User: What surface does this nanobody cover on its target, a WXG100 family type VII secretion protein from Corynebacterium sp. 13CS0277?
Target: MKLDHSLQITSTTTELHRIAHEIGTQLWCDVKRLQHGRLPEDGDTLNELHAKWQEANAMLRDLGREARADGASVEDISDTIANAPIS
Starting nanobody: QVQLVESGGGLVQAGGSLRLSCAASGFTSRITLIAWYRQAPGKEREWVAAILLFFGIIKYADSVKGRFTISRDNAKNTVYLQMNSLKPEDTAVYYCYVNSSRHYWGQGTQVTVSA

Backbone model:
């Protein structure tokens, strides 16, 4: 796989990990608020994170398509995603 | 206009079952969480069950685990609370709650469990 595709897929996958962690943190906080008889936060933060998550997934799909068009195998793309740093 | 309409409350003997419904309409922002709360006379409102919609995570208060089931019909924009093995301690007004850009409450439905 060309270096440009590898770096772009890695960077986008790392951003997806960051967004998923933020979503998980917000969901955990809402569960704790429910358990203590409190209301969750309003949904604005989760709605913003949902939009960012959808956008990053769409970008990753586009990058994968471009890499395949340039001759990358599915296995190379899958390995690149699996090995992306978790930040 | 946002509306939450609960139904399905009533009088039932201990050990019995009821199914509550909450029909949600008029929302312009994404719904992030749907829950049931209840309030018995002279007590503070307490949380019963929730669906956190982003990943479909379902959580229950310890007092109702294994007896109550929350579910959602996405096509009808309706949430349900199936209440089995009801106890007199479950007697309360049950409120539907929806979180979106704001907190929304239904008017409540009375559930009375006789010994």
């Amino acid at each position: 796989m060309k270096l440009d595709h590898s770096l772009q897929i890695t960077s986008t996958t790392t951003e997806l990990h960051r967004i998923a962690h933020e979503i998980g943190t917000q969901l955990w906080c809402d569960v704790k608020r429910l358990q203590h008889g409190r209301l969750p936060e309003d949904g604005d933060t989760l709605n913003e994170l949902h939009a960012k998550w959808q956008e990053a997934n769409a970008m990753l799909r586009d990058l994968g398509r471009e890499a395949r068009a340039d001759g990358a195998s599915v296995e190379d793309i899958s390995d690149t995603i699996a090995n992306a740093p978790i930040s | 206009q946002v509306q939450l309409v609960e139904s399905g409350g009533g009088l039932v003997q201990a050990g019995g079952s009821l199914r509550l419904s909450c029909a949600a309409s008029g929302f312009t922002s994404r719904i992030t969480l749907i829950a049931w709360y209840r309030q018995a006379p002279g007590k503070e409102r307490e949380w019963v069950a929730a669906i956190l919609l982003f990943f479909g995570i379902i959580k229950y208060a310890d007092s109702v685990k294994g007896r109550f089931t929350i579910s959602r019909d996405n096509a009808k924009n309706t949430v349900y609370l199936q209440m089995n093995s009801l106890k007199p301690e479950d007697t309360a007004v049950y409120y539907c709650y929806v979180n979106s850009s704001r907190h929304y409450w239904g008017q409540g439905t009375q559930v009375t469990v006789s010994a």

Advisor: It covers two helical stretches and the loop between them. The target's Ile23, Leu27, Val31 and Leu34 form a hydrophobic strip on one, with Leu46, His50 and Trp53 on the other. The loop offers Leu39 and Pro40, followed by acidic Glu41 and Asp42. Nanobody positions are numbered sequentially, not by an antibody scheme. All structures and outcomes here are computed from models of the interface, not measured.

User: What happens with the nanobody mutations L33M and H103F?

Advisor: The variant scores far below the starting design. Leu33 in CDR1 rests on the target's Pro40, and His103 in CDR3 on its Leu39. The mutant has no reliable pose, so neither new side chain can be assessed.

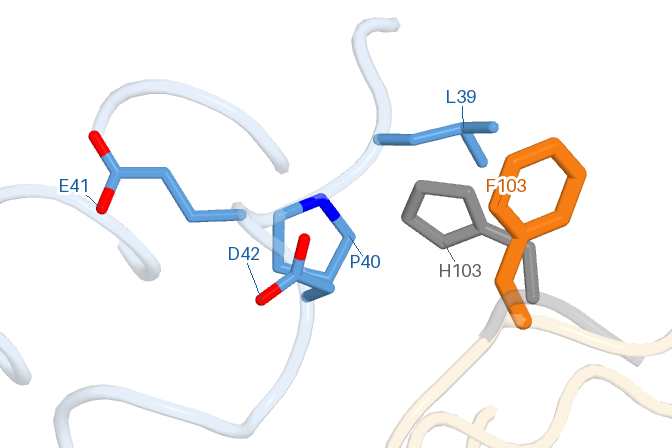
H103F overlaid on the earlier pose near target Leu39 and Pro40, with the old side chain gray, the new one orange and target residues blue. The close-ups each come from a single predicted structure, whose polar contacts are dashed; the text goes by what most predictions agree on, which may be fewer bonds.

User: And F55V with N99F?

Advisor: Predicted affinity is much lower, and the placement is uncertain. Phe55 in CDR2 covers the target's Ile23 and Leu27, while Asn99 in CDR3 meets its Pro40 and Asp42 and hydrogen-bonds to the Glu41 backbone. Valine may be too short for the helix, or phenylalanine too bulky for the loop.

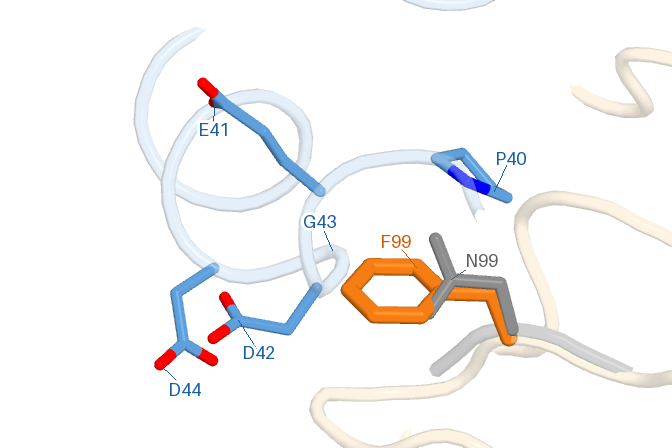
N99F superimposed on the earlier pose, beside target Pro40 through Asp44.

User: How about L33F and Y97V?

Advisor: This pair comes out behind in the prediction, without a dependable pose. Both original residues touch the target's Pro40, and Tyr97 in CDR3 also meets its Leu39. Moving the ring from one position to the other may spoil that fit.

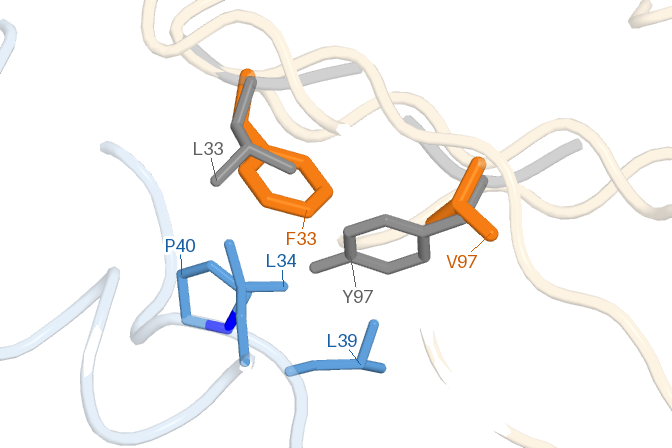
L33F and Y97V with target Leu34, Leu39 and Pro40.

User: What do F54G and S100D do?

Advisor: They score below the start, and the model cannot settle on a complex. Glycine removes the CDR2 side chain lying against the target's Ile23, His50 and Trp53. Ser100 in CDR3 bonds backbone to backbone with the target's Gly43, so aspartate could put negative charge beside an already acidic loop.

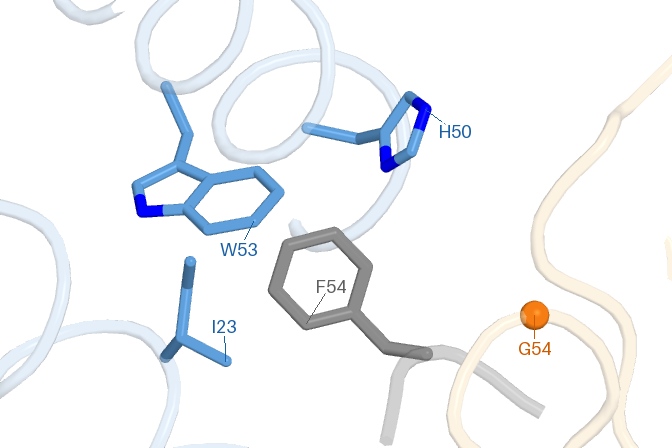
F54G laid onto the earlier pose, near target Ile23, His50 and Trp53.

User: What about A50F with F54W?

Advisor: The variant falls far behind in the prediction. Ala50 in CDR2 only grazes the target's Leu34, while Phe54 already sits against both helices. Enlarging both may crowd the interface, though no trustworthy pose shows this.

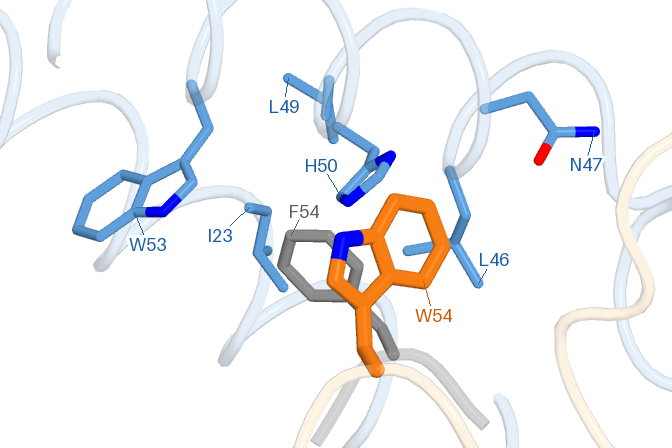
F54W among target Ile23, Leu46, His50 and Trp53.

User: And F54M with N99M?

Advisor: Predicted affinity is far lower, with no firm docking position. The nanobody trades its ring by the target's His50 and its amide by the target's Glu41 for long, flexible chains. These may fit poorly, but their effects cannot be separated.

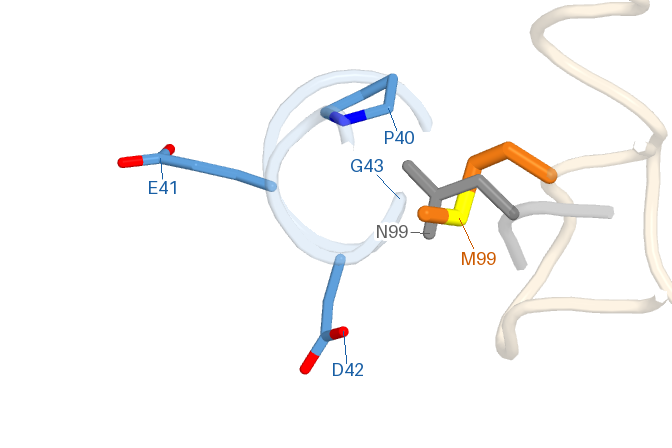
N99M beside target Pro40 through Gly43.

User: How do L52F and F54V fare?

Advisor: They come out ahead in the prediction, and this variant becomes the working design. Leu52 in CDR2 touches the target's Leu27 and Val31; phenylalanine keeps both and adds Asp30 and Leu34. Val54 gives up the target's Ile23 and Trp53, keeps His50 and gains Leu46. Broader cover of the hydrophobic strip plausibly helps, perhaps accommodated by the smaller neighbour.

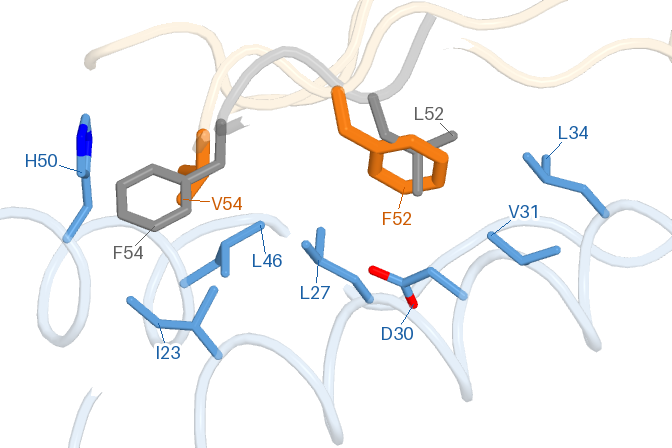
L52F and F54V with target Leu27, Val31, Leu34, Leu46 and His50.

User: What about N99S and S100N on that background?

Advisor: The variant scores below the working design. Ser99 only brushes the target's loop, losing the hydrogen bond to Glu41 and the packing on Asp42. Asn100 retains the backbone bond to the target's Gly43, so the shorter residue at 99 is the likelier cause.

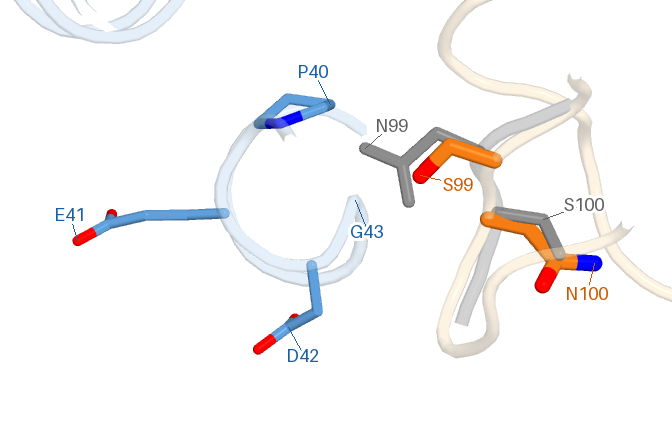
N99S and S100N along target Pro40 through Gly43.

User: And L33F with H103R?

Advisor: Predicted affinity is much lower, and no convincing pose emerges. Both mutations enlarge side chains facing the target's Leu39 and Pro40. Arginine might seem suited to the acids nearby, but nothing here shows a salt bridge.

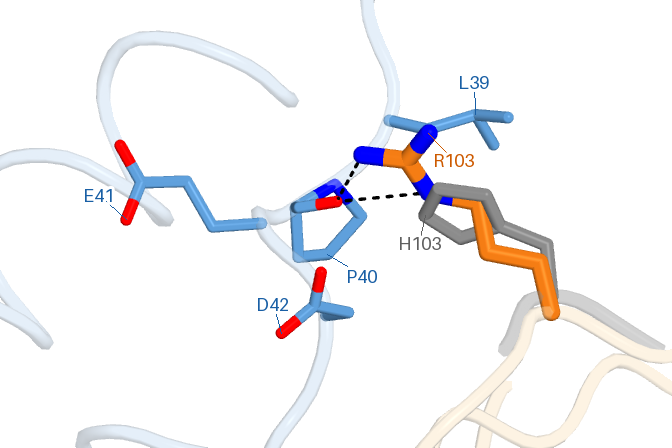
H103R near target Leu39 through Asp42.

User: What do S100N and S101T give?

Advisor: They finish behind the working design in the prediction. The backbone bond to the target's Gly43 persists, and position 101 in CDR3 still skims its Asp42 and Asp44. Farther away, the nanobody's Arg30 stops packing on the target's Asn47. The local contacts do not explain the drop.

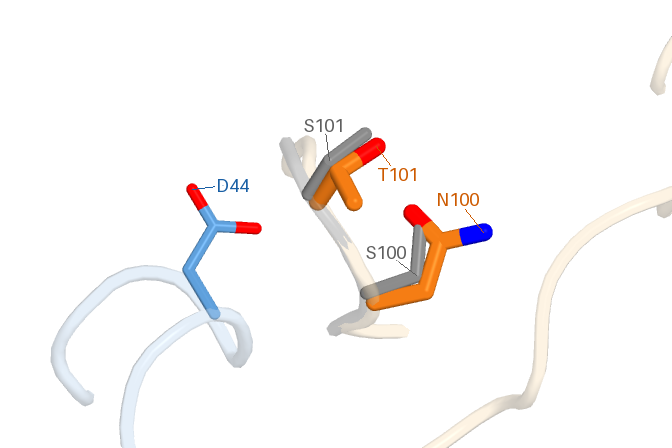
S100N and S101T with target Asp44.

User: How about F52H and I57V?

Advisor: This variant scores far below the working design and cannot be placed reliably. Histidine is smaller and more polar than Phe52, probably a poor match for the target's Leu27, Val31 and Leu34. Ile57 in CDR2 has only a glancing contact with that Leu27 to lose.

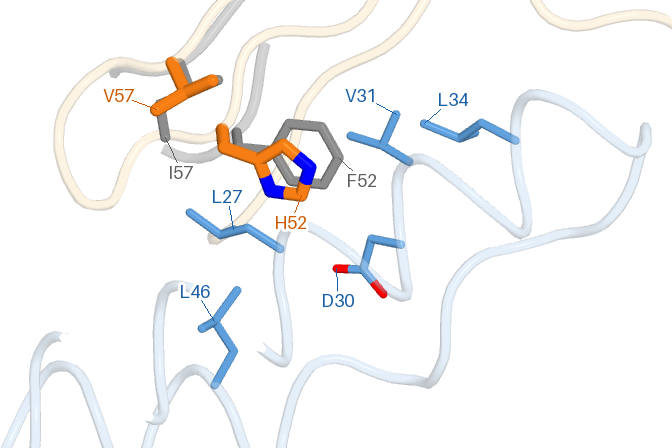
F52H and I57V facing target Leu27, Asp30, Val31 and Leu34.

User: What happens with R30K and F55W?

Advisor: Predicted affinity is higher, and both mutations join the working design. Phe55 by now touches the target's Ile23 and Trp53; the larger tryptophan also reaches Ala20 and Leu27. Lys30 in CDR1 keeps a backbone hydrogen bond to the target's Asn47, but loses arginine's packing there and its bond to His50. The added nonpolar cover probably outweighs those losses, though neither mutation appears alone.

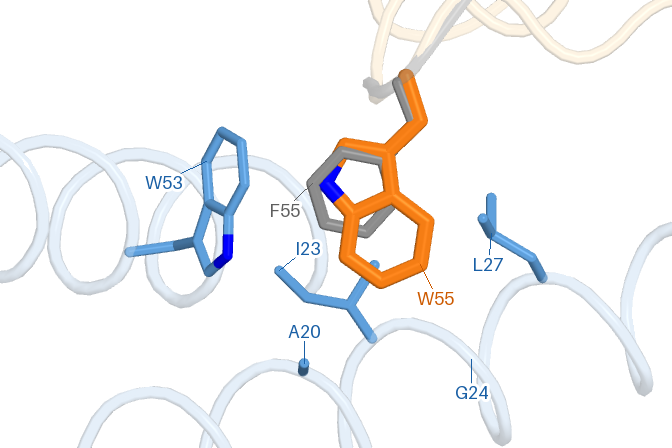
F55W with target Ala20, Ile23, Gly24, Leu27 and Trp53.

User: And T32Y with F52I?

Advisor: The pair comes out far behind in the prediction, with its pose unresolved. Thr32 in CDR1 nestles against the target's Gly43 and Leu46, where tyrosine may not fit. Isoleucine also removes the ring spanning the target's strip from Leu27 to Leu34.

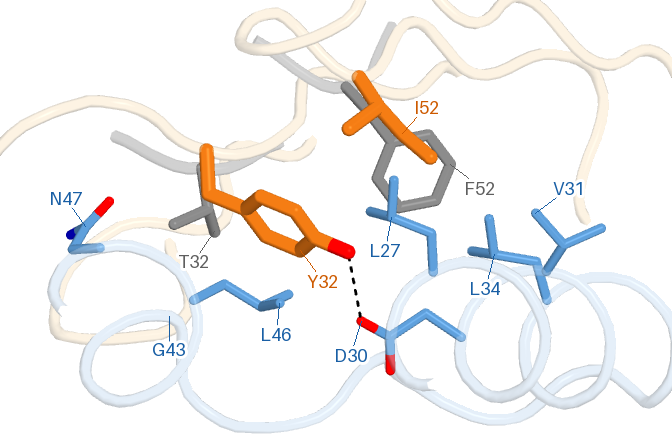
T32Y and F52I with target Leu27, Val31, Leu34, Gly43 and Leu46.

User: What about I31Q and N99Q?

Advisor: They score far below the working design and yield no credible complex. Ile31 in CDR1 has no lasting target contact, but might support its own loop. Glutamine extends the Asn99 amide by one carbon, possibly too far for the space beside the target's Pro40 and Asp42.

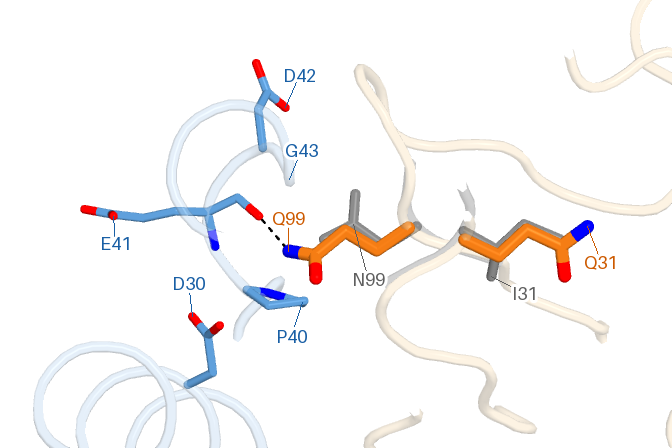
I31Q and N99Q with target Asp30 and Pro40 through Gly43.

User: How do I57W and N99I compare?

Advisor: This variant comes out ahead in the prediction and becomes the working design. Trp57 packs on the target's Leu27 and Val31, where isoleucine hardly reaches. Ile99 keeps contact with the target's Pro40 and Asp42 but drops the Glu41 hydrogen bond, so that bond is dispensable here. The nanobody's Tyr37 also replaces its His103 against the target's Leu39. Extra hydrophobic burial likely explains the pair's gain.

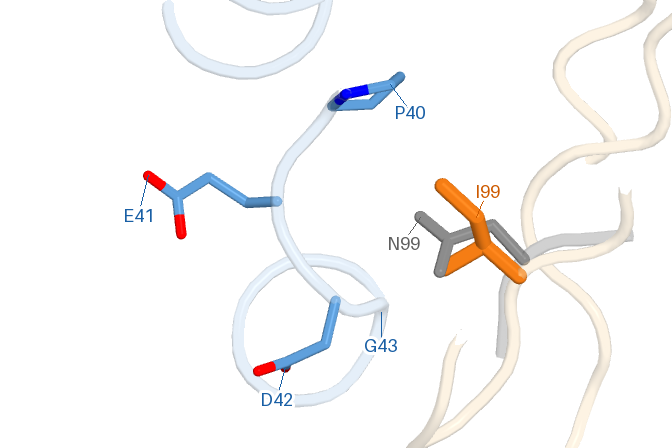
N99I beside target Pro40 through Gly43.

User: And W57V with I99T?

Advisor: Predicted affinity is lower than the working design's. Val57 loses the target's Val31 and scarcely meets Leu27, while Thr99 keeps Asp42 but loses Pro40. The nanobody's Thr32 and His103 gain contacts with the target's Asn47 and Glu41, respectively, which apparently do not make up for the lost nonpolar packing.

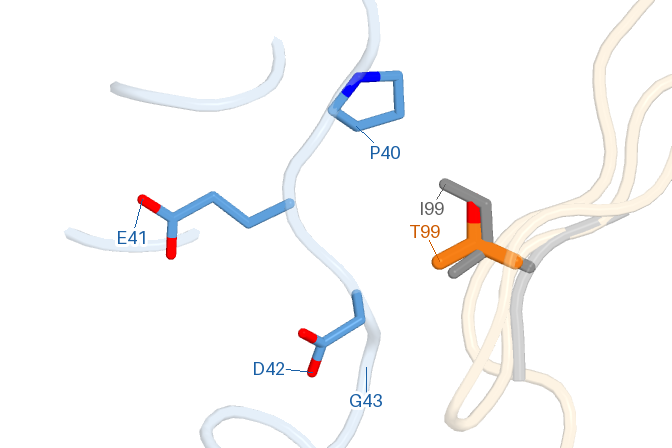
I99T next to target Pro40 through Gly43.

User: Which design is best overall?

Advisor: The one carrying R30K, L52F, F54V, F55W, I57W and N99I. It scores far above the start, with a confidently predicted interface.
Its sequence: QVQLVESGGGLVQAGGSLRLSCAASGFTSKITLIAWYRQAPGKEREWVAAIFLVWGWIKYADSVKGRFTISRDNAKNTVYLQMNSLKPEDTAVYYCYVISSRHYWGQGTQVTVSA

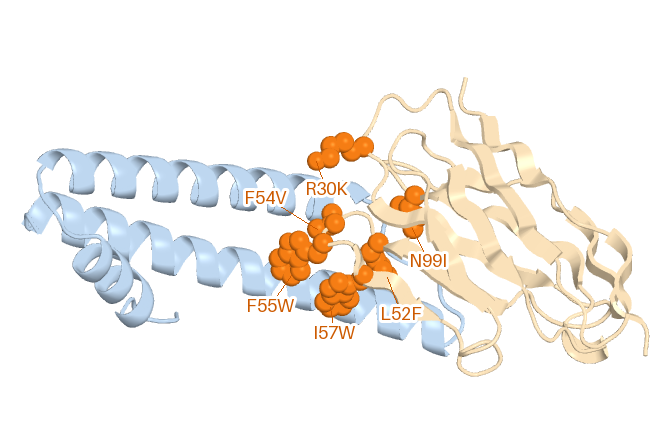
The final complex, with the target pale blue, the nanobody pale orange and side chains differing from the start as orange spheres.

User: What does this target want from a binder?

Advisor: The predictions favor broad aromatic cover of the target's helical strip from Ala20 to Leu34, supplied by the nanobody's Phe52, Trp55 and Trp57 alongside Trp47 and Lys59. Beside those rings, compact Val54 suits the target's Leu46 and His50.

At the target's loop, they favor the nanobody's Tyr37, Tyr97 and Trp105 around Leu39, and a branched, nonpolar Ile99 against Pro40 and Asp42. Small Thr32 and backbone hydrogen bonds from the nanobody's positions 30 and 100 secure the neighbouring surface.

They disfavor variants that shrink the nanobody's rings at 52, 55, 57 or 97, put serine, threonine or long or bulky residues at 99, or enlarge 32, 33, 50 or 103. Because mutations come in pairs, and many of these variants lack a reliable pose, each single-position preference remains an inference.